Engineer: Which surface of the target does this binder cover?

Analyst: It covers a patch of a bacterial heme-degrading monooxygenase made of a helical stretch, the loop after it and the adjoining strand. Aromatic and aliphatic side chains mix with charged ones there.

Engineer: The target's sequence is: MIVVTNRIPVAEGHEIDFEDRFRERVHLVDQHPGFIRNEVHRPRPMKMDRETGAWSPDPDKQGYYEVKTWWRSFDDFVAWTKSESFREAHRDRPPKEMFAGPNVLEVHEVFTSTDLDV

The starting design, a helical minibinder of 73 residues, is: SLTPAEIRQQIDDKFAVFDKELGDDDTSKAMRAMYQEEKPKVKALDAKFVKNGGLSKADEAELVLIYARVMSM

Here is the predicted structure of the unmutated complex.
């Protein structure tokens, strides 16, 4: 089982438009063979006061959305990227103003999980 | 389903779109730096394709990862 993560620095004031884009496109991935789950995580940057150990929001740190898709195998992810559904999901690139910088796409193998249904 | 050759063409088509549409603002400069880093990787795969008459499964997986990154920009 693998997870593909896209870390996306969404520019301030573009959060609603970014989130609407993903709500409209999830159907292009969730019916594909080997699909397990998709999650979109909102940024919640935090800092710790080293003197007190207290946690608080960090408004000065660039937050990242994480778009995560779990696949039964890497070959299933490869098959989806070769599909028309993948091309359609990426056909209309968002305006560059929606982003505060470049995204990072990462692949991880799930070594262990506490999820009994995985 | 796209073949490796079709994927390779889609990557070049996307590079051409970036060359045409990205300006000189800071976001465009960062995006240009990202896709410029992919160019030597696809050139290395092109050389392997010519040498071997195709790509191994591992090299095809590399091409697909480049494609996924480029299309996600």
């Amino acid at each position: 089982m693998i997870v593909v993560t896209n870390r996306i620095p969404v520019a301030e004031g573009h959060e609603i438009d970014f989130e609407d884009r993903f709500r409209e496109r999830v159907h292009l991935v969730d019916q594909h063979p080997g699909f397990i789950r998709n999650e979109v995580h909102r940024p919640r940057p935090m800092k710790m006061d080293r003197e007190t150990g207290a946690w608080s929001p960090d408004p000065d740190k660039q937050g990242y959305y994480e778009v995560k898709t779990w696949w039964r195998s890497f070959d299933d992810f490869v098959a989806w990227t070769k599909s028309e559904s993948f091309r359609e999901a990426h056909r209309d690139r968002p305006p560059k103003e929606m982003f505060a910088g470049p995204n990072v796409l990462e692949v991880h193998e799930v070594f262990t999980s506490t999820d009994l249904d995985v | 389903s796209l073949t490796p050759a079709e994927i390779r063409q889609q990557i070049d088509d996307k590079f051409a779109v970036f060359d045409k549409e990205l300006g000189d603002d800071d976001t465009s400069k960062a995006m240009r730096a990202m896709y410029q880093e992919e160019k030597p990787k696809v050139k290395a795969l092109d050389a392997k394709f010519v040498k071997n008459g195709g790509l191994s499964k591992a090299d095809e997986a590399e091409l697909v990862l480049i494609y996924a990154r480029v299309m996600s920009m």

How should I read the comparisons?

Analyst: Each mutant is compared with the reference, the best design so far. All structures and outcomes here are computed, and none has been checked by experiment.

Engineer: What does S1F do at the binder's N-terminus?

Analyst: Predicted affinity falls. Ser1 only grazes the target's Lys82, whereas Phe1 rests against both Lys82 and Ser83. The added contact doesn't explain the decline, though an aromatic ring may be a poor match for these polar neighbours.

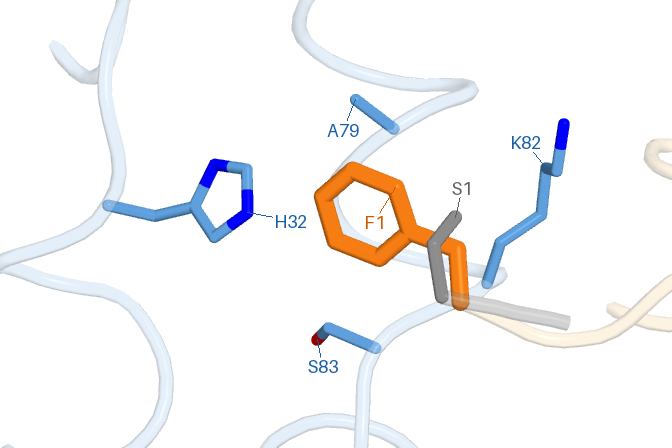
S1F is shown with the old side chain in gray, the new one in orange, and target residues His32, Ala79, Lys82 and Ser83 in blue. Only one of the repeated predictions is pictured each time, with dashes for its possible hydrogen bonds; the text goes by what most predictions agree on, which may be fewer bonds.

Engineer: How about Q9R, in the binder's first helix?

Analyst: Predicted affinity holds about level. Neither glutamine nor arginine keeps in touch with the target. Binder Val64 picks up a contact with target Lys82, but the starting design remains the reference.

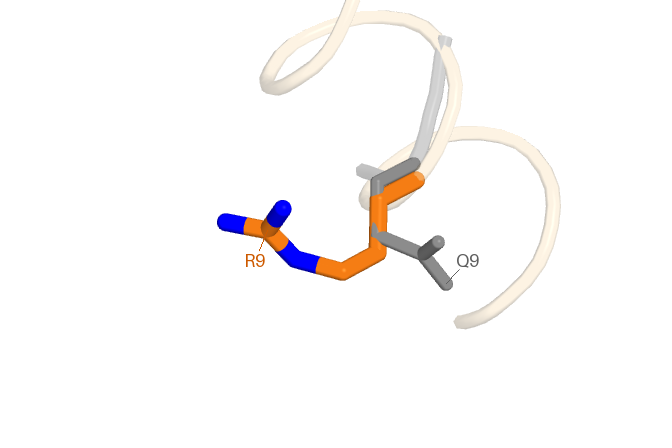
Q9R is shown with no target residue close enough to draw.

Engineer: And L2M, in the N-terminal loop?

Analyst: Predicted affinity rises, and this mutant becomes the reference. Like leucine, Met2 makes a backbone-to-backbone hydrogen bond with target Lys82 and lies against Arg87. Binder Val64 also gains contact with Lys82, but that happened with Q9R to no benefit, so the contacts leave the improvement unexplained.

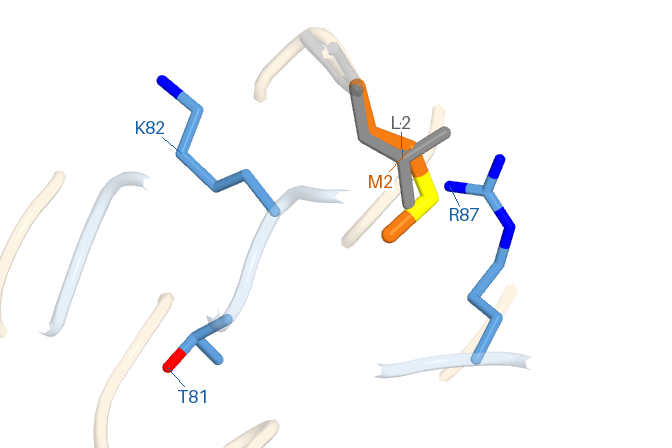
L2M appears beside target residues Thr81, Lys82 and Arg87.

Engineer: What follows from E6D in the first helix?

Analyst: A fall in predicted affinity. Neither Glu6 nor Asp6 has a lasting target contact, yet binder Tyr67 loses its packing against target Thr81. Aspartate keeps the charge but is less suited to a helix, so the effect may pass through the binder's own structure.

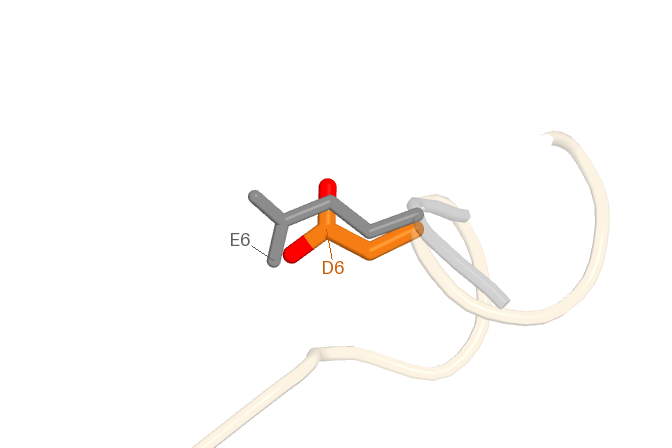
E6D is shown without target residues, none being near enough.

Engineer: What about D25E, in the loop after that helix?

Analyst: Predicted affinity falls. Asp25 forms a salt bridge with target Lys96, while Glu25 finds no stable partner, and the binder shifts on the target. Binder Glu6 now pairs with Lys82, Ala30 meets Gly101, and Arg69 makes a backbone hydrogen bond to Asn103. However, binder Met2 lets go of Lys82 and Arg87, and Ile7 leaves Lys82. Keeping the charge apparently isn't enough when the side chain's reach changes.

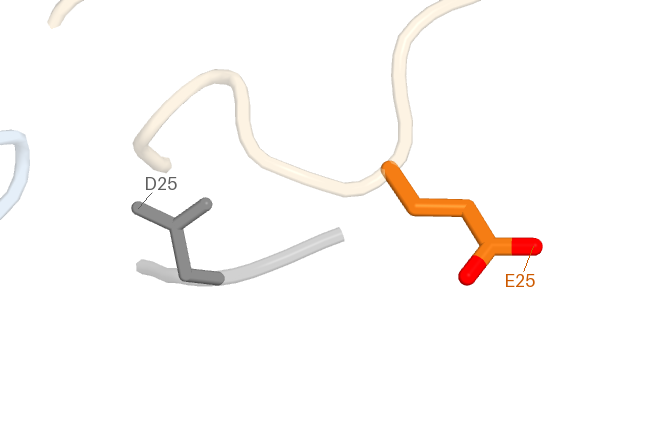
D25E is shown with the old binder laid onto the new pose and no target residue close enough to draw.

Engineer: How does S28D fare in the second helix?

Analyst: Predicted affinity is essentially unchanged, so serine stays. Its hydrogen bond to target Lys96 becomes a salt bridge from Asp28. The cost of drawing a charged group away from water may offset the added attraction.

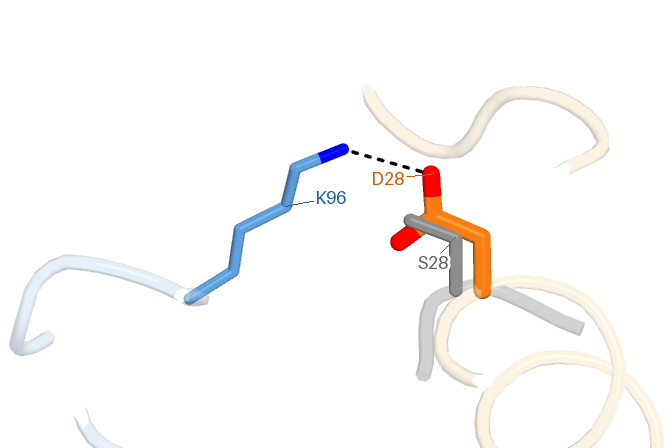
S28D is drawn with target Lys96.

Engineer: What happens with K57E in the third helix?

Analyst: This mutant's predicted affinity falls. Lys57 has a salt bridge with target Asp75, which glutamate cannot make, and Glu57 finds nothing in its place. Binder Ala61 also comes away from target Phe74. In this background, losing the charge pair and the nearby packing together may account for the cost.

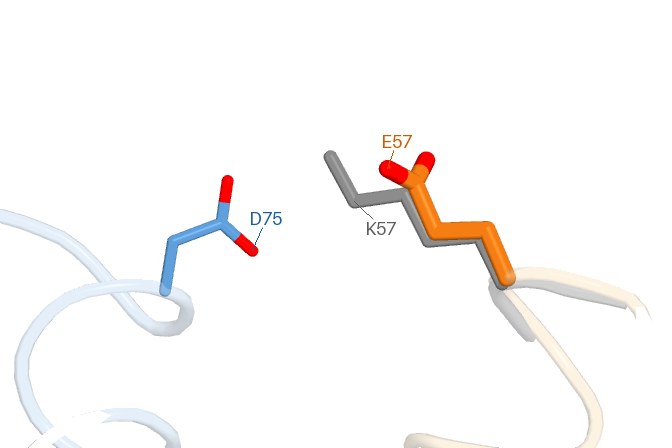
K57E is drawn with target Asp75.

Engineer: And V64W, further along that helix?

Analyst: Predicted affinity falls here too. Trp64 touches the same target residues as valine: Val78, Thr81 and Lys82. Binder Thr27 gains a hydrogen bond to the backbone of target Ala100, and binder Ala68 meets Phe86, but Met2 loses its hold on Lys82 and Arg87, and Ile7 parts from Lys82. The bulky ring probably crowds a site that valine already fits, disturbing the binder's N-terminal end.

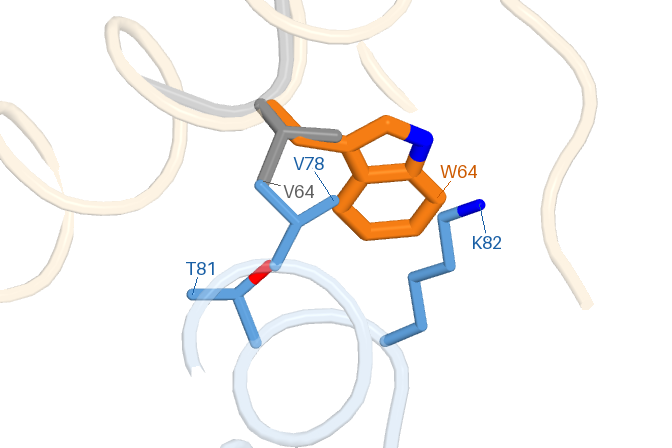
V64W appears among target residues Val78, Thr81 and Lys82.

Engineer: What does E38N do in the second helix?

Analyst: It brings a rise in predicted affinity, making L2M/E38N the reference. Position 38 has no persistent target contact before or after, so the effect seems indirect. Target Lys96 changes partners, giving up binder Asp25 and Ser28 for packing with Phe18 and a backbone hydrogen bond with Glu21. At target Lys82, packing by Met2 replaces packing by Ile7. Removing a charge may let the helices settle differently, though the contacts don't show how.

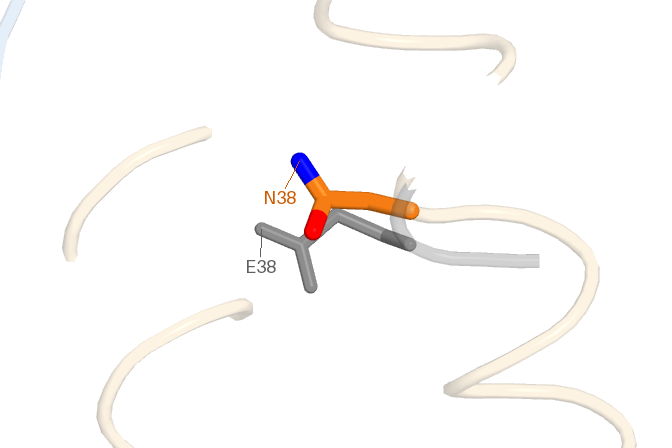
E38N is shown with no target residue within drawing distance.

Engineer: What is the result of R69F, in the third helix?

Analyst: Predicted affinity falls sharply. Arg69 lies against target Asn103 and Leu105, and makes hydrogen bonds with Asn103 involving the backbone of each. Phe69 keeps the packing but loses the bonding. Binder Phe18 and Leu22 also leave Lys96, and Met31 leaves Gly101. Although Ile7 returns to Lys82, binder Lys14 ends up near the like-charged target Arg93. This site appears to need polar bonding as well as coverage.

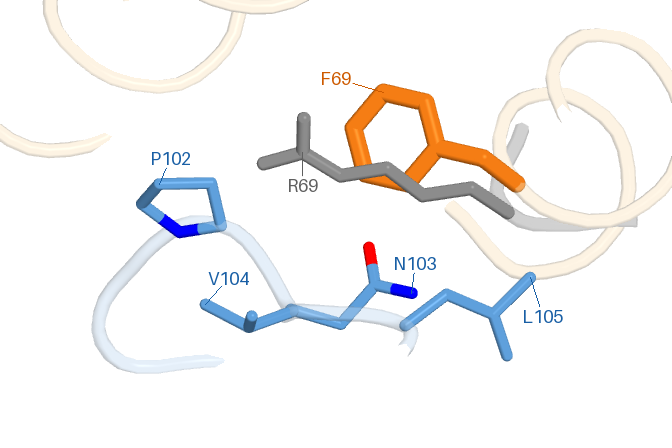
R69F is shown alongside target residues Pro102, Asn103, Val104 and Leu105.

Engineer: How about P40A in the second helix?

Analyst: There is little change in predicted affinity, and the reference stands. Neither residue engages the target. Alanine usually suits a helix better than proline, but no benefit emerges. Binder Phe18 and Leu22 lose contact with target Lys96, and Val64 with Phe77, which suggests those contacts can go at little cost.

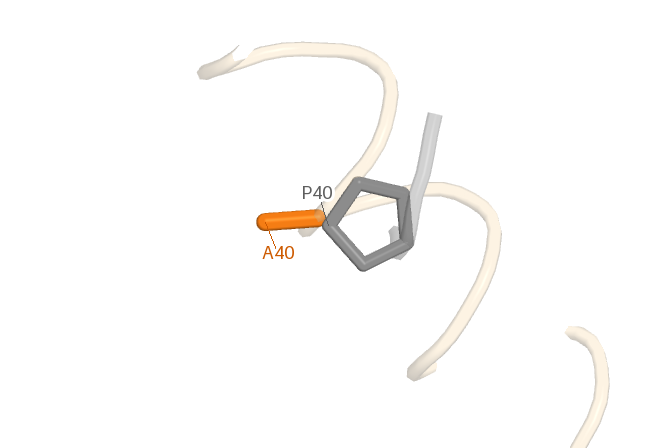
P40A appears with no target residue near enough to include.

Engineer: And A30I, in the same helix?

Analyst: With isoleucine, predicted affinity falls. Both side chains sit against target Pro102, but in the mutant binder Met31 loses Gly101 and Pro102, and Thr27 loses its hydrogen bond to the Ala100 backbone. A new contact between binder Gln10 and target Arg87 doesn't compensate. The larger, branched residue probably props the helix away from the target loop.

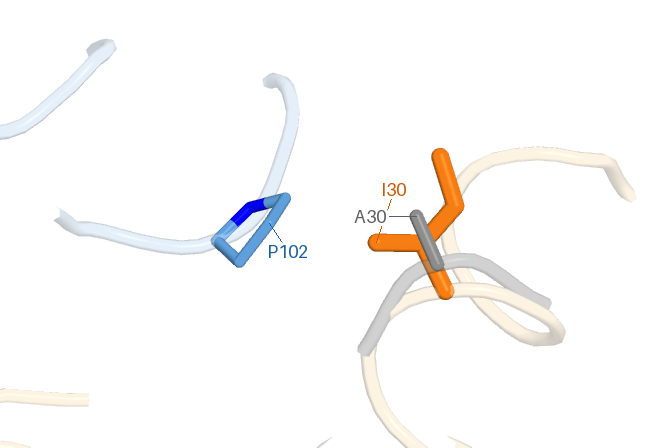
A30I is drawn with target Pro102.

Engineer: What does Q9R do on the current reference?

Analyst: Predicted affinity again stays about where it was. Position 9 has no regular target partner with either side chain, and glutamine is kept.

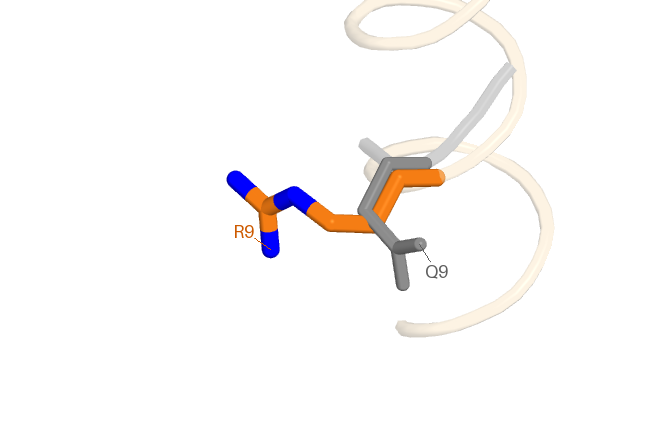
Q9R is shown with no target residue in drawing range.

Engineer: What about T27W, early in the second helix?

Analyst: There is a large fall in predicted affinity. Thr27 touches target Ala100 and hydrogen bonds to its backbone. Trp27 spreads over Lys96, Phe99, Ala100 and Gly101, bonding to the Phe99 backbone instead. Meanwhile binder Leu22 loses Lys96, Met31 loses Gly101 and Met34 loses Pro102. The ring seems to win its own contacts at the expense of its neighbours' fit.

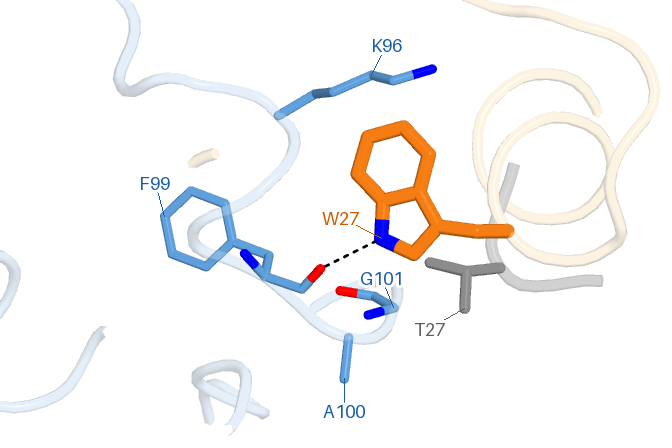
T27W appears with target residues Lys96, Phe99, Ala100 and Gly101.

Engineer: How does M2L, which restores the starting residue, compare?

Analyst: Predicted affinity barely moves, so Met2 is retained. Methionine lies against target Lys82 and Arg87, while leucine keeps only Lys82. Methionine's earlier advantage isn't evident with Asn38 present, so it may depend on the rest of the binder.

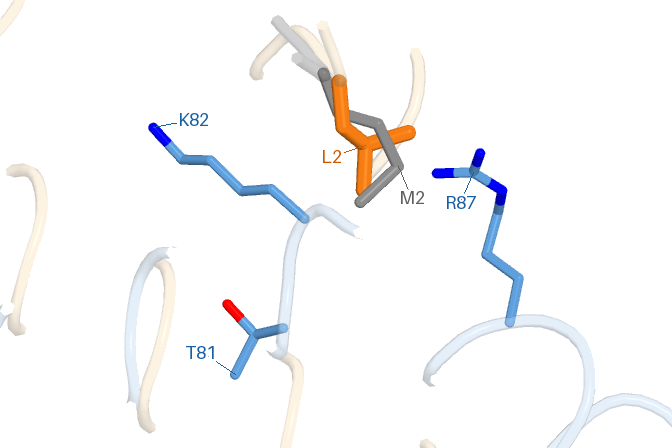
M2L appears beside target residues Thr81, Lys82 and Arg87.

Engineer: And K57E on this reference?

Analyst: This time predicted affinity is about the same, and the mutation isn't adopted. The salt bridge to target Asp75 disappears again, and binder Met2 loses its packing on Lys82. However, binder Ala61 keeps its contact with target Phe74. That may be why the reversal is tolerated here, and it suggests the salt bridge itself is dispensable.

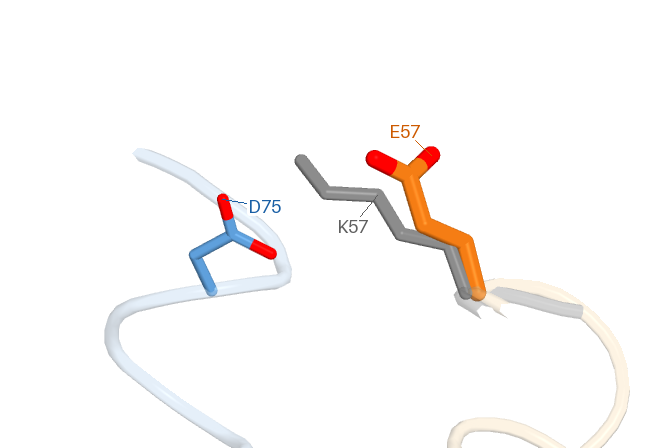
K57E is shown next to target Asp75.

Engineer: What does T27L do?

Analyst: Predicted affinity falls. Leu27 touches target Lys96 and Gly101 but gives up threonine's packing and hydrogen bond at Ala100. Binder Phe18, Glu21 and Leu22 release Lys96, which pairs with Asp25 again. Binder Ile7 regains Lys82, and Lys14 approaches the similarly positive target Arg93. Both leucine and tryptophan add bulk and lose the Ala100 bond, pointing to a preference for a small polar side chain.

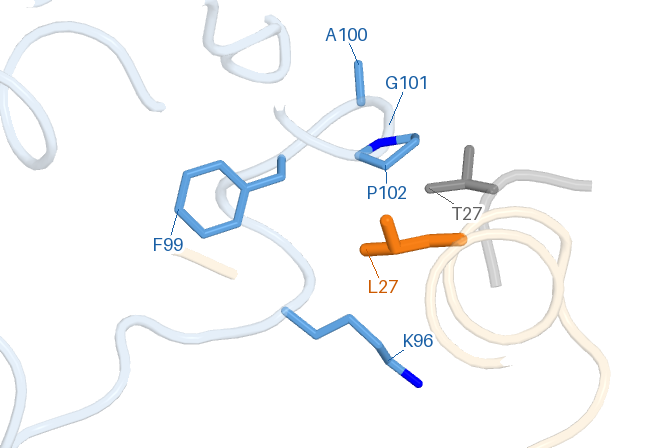
T27L is drawn with target residues Lys96, Phe99, Ala100, Gly101 and Pro102.

Engineer: Which design comes out best overall?

Analyst: L2M/E38N, whose predicted affinity is far above that of the start and whose interface is modelled with confidence. Its sequence is: SMTPAEIRQQIDDKFAVFDKELGDDDTSKAMRAMYQENKPKVKALDAKFVKNGGLSKADEAELVLIYARVMSM

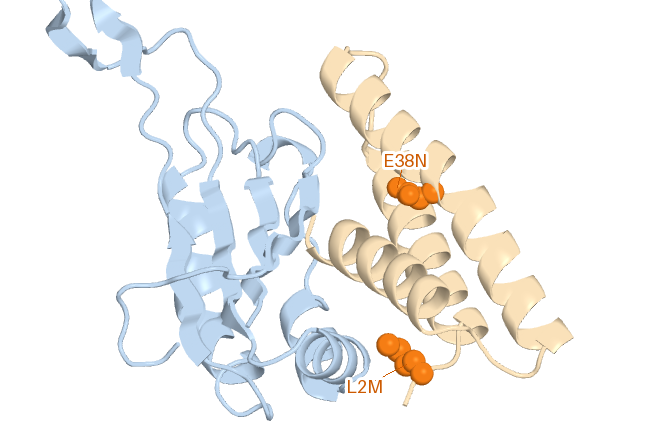
The whole final complex is shown with the target in pale blue, the binder in pale orange, and the side chains changed by L2M/E38N as orange spheres.

Engineer: So what does this target want from a binder?

Analyst: The predictions favor a binder whose third helix lays largely nonpolar side chains along the target's helical stretch: Ala61 and Leu65 on Phe74, Val64 on Phe77, Val78 and Thr81, and Tyr67 and Met71 on Phe86. Of these, only position 64 is varied, and compact valine does better than tryptophan. Around them, binder Glu21, Lys57 and Glu60 pair with target Arg93, Asp75 and Lys82 respectively, though the value of Lys57 depends on the background.

Along the target's loop and strand, they favor close fit and hydrogen bonding: a small polar Thr27 at Ala100, a small Ala30 at Pro102 with Met31 and Met34 packed beside it, and Arg69 bonded to Asn103. They also favor Asn38, seemingly indirectly, and Met2 in at least one background.

They argue against extra bulk at binder positions 1, 27, 30 and 64, against phenylalanine at 69, and against treating aspartate and glutamate as interchangeable at 6 and 25. A side chain that touches more of this target can still lower predicted affinity, so check what its neighbours lose.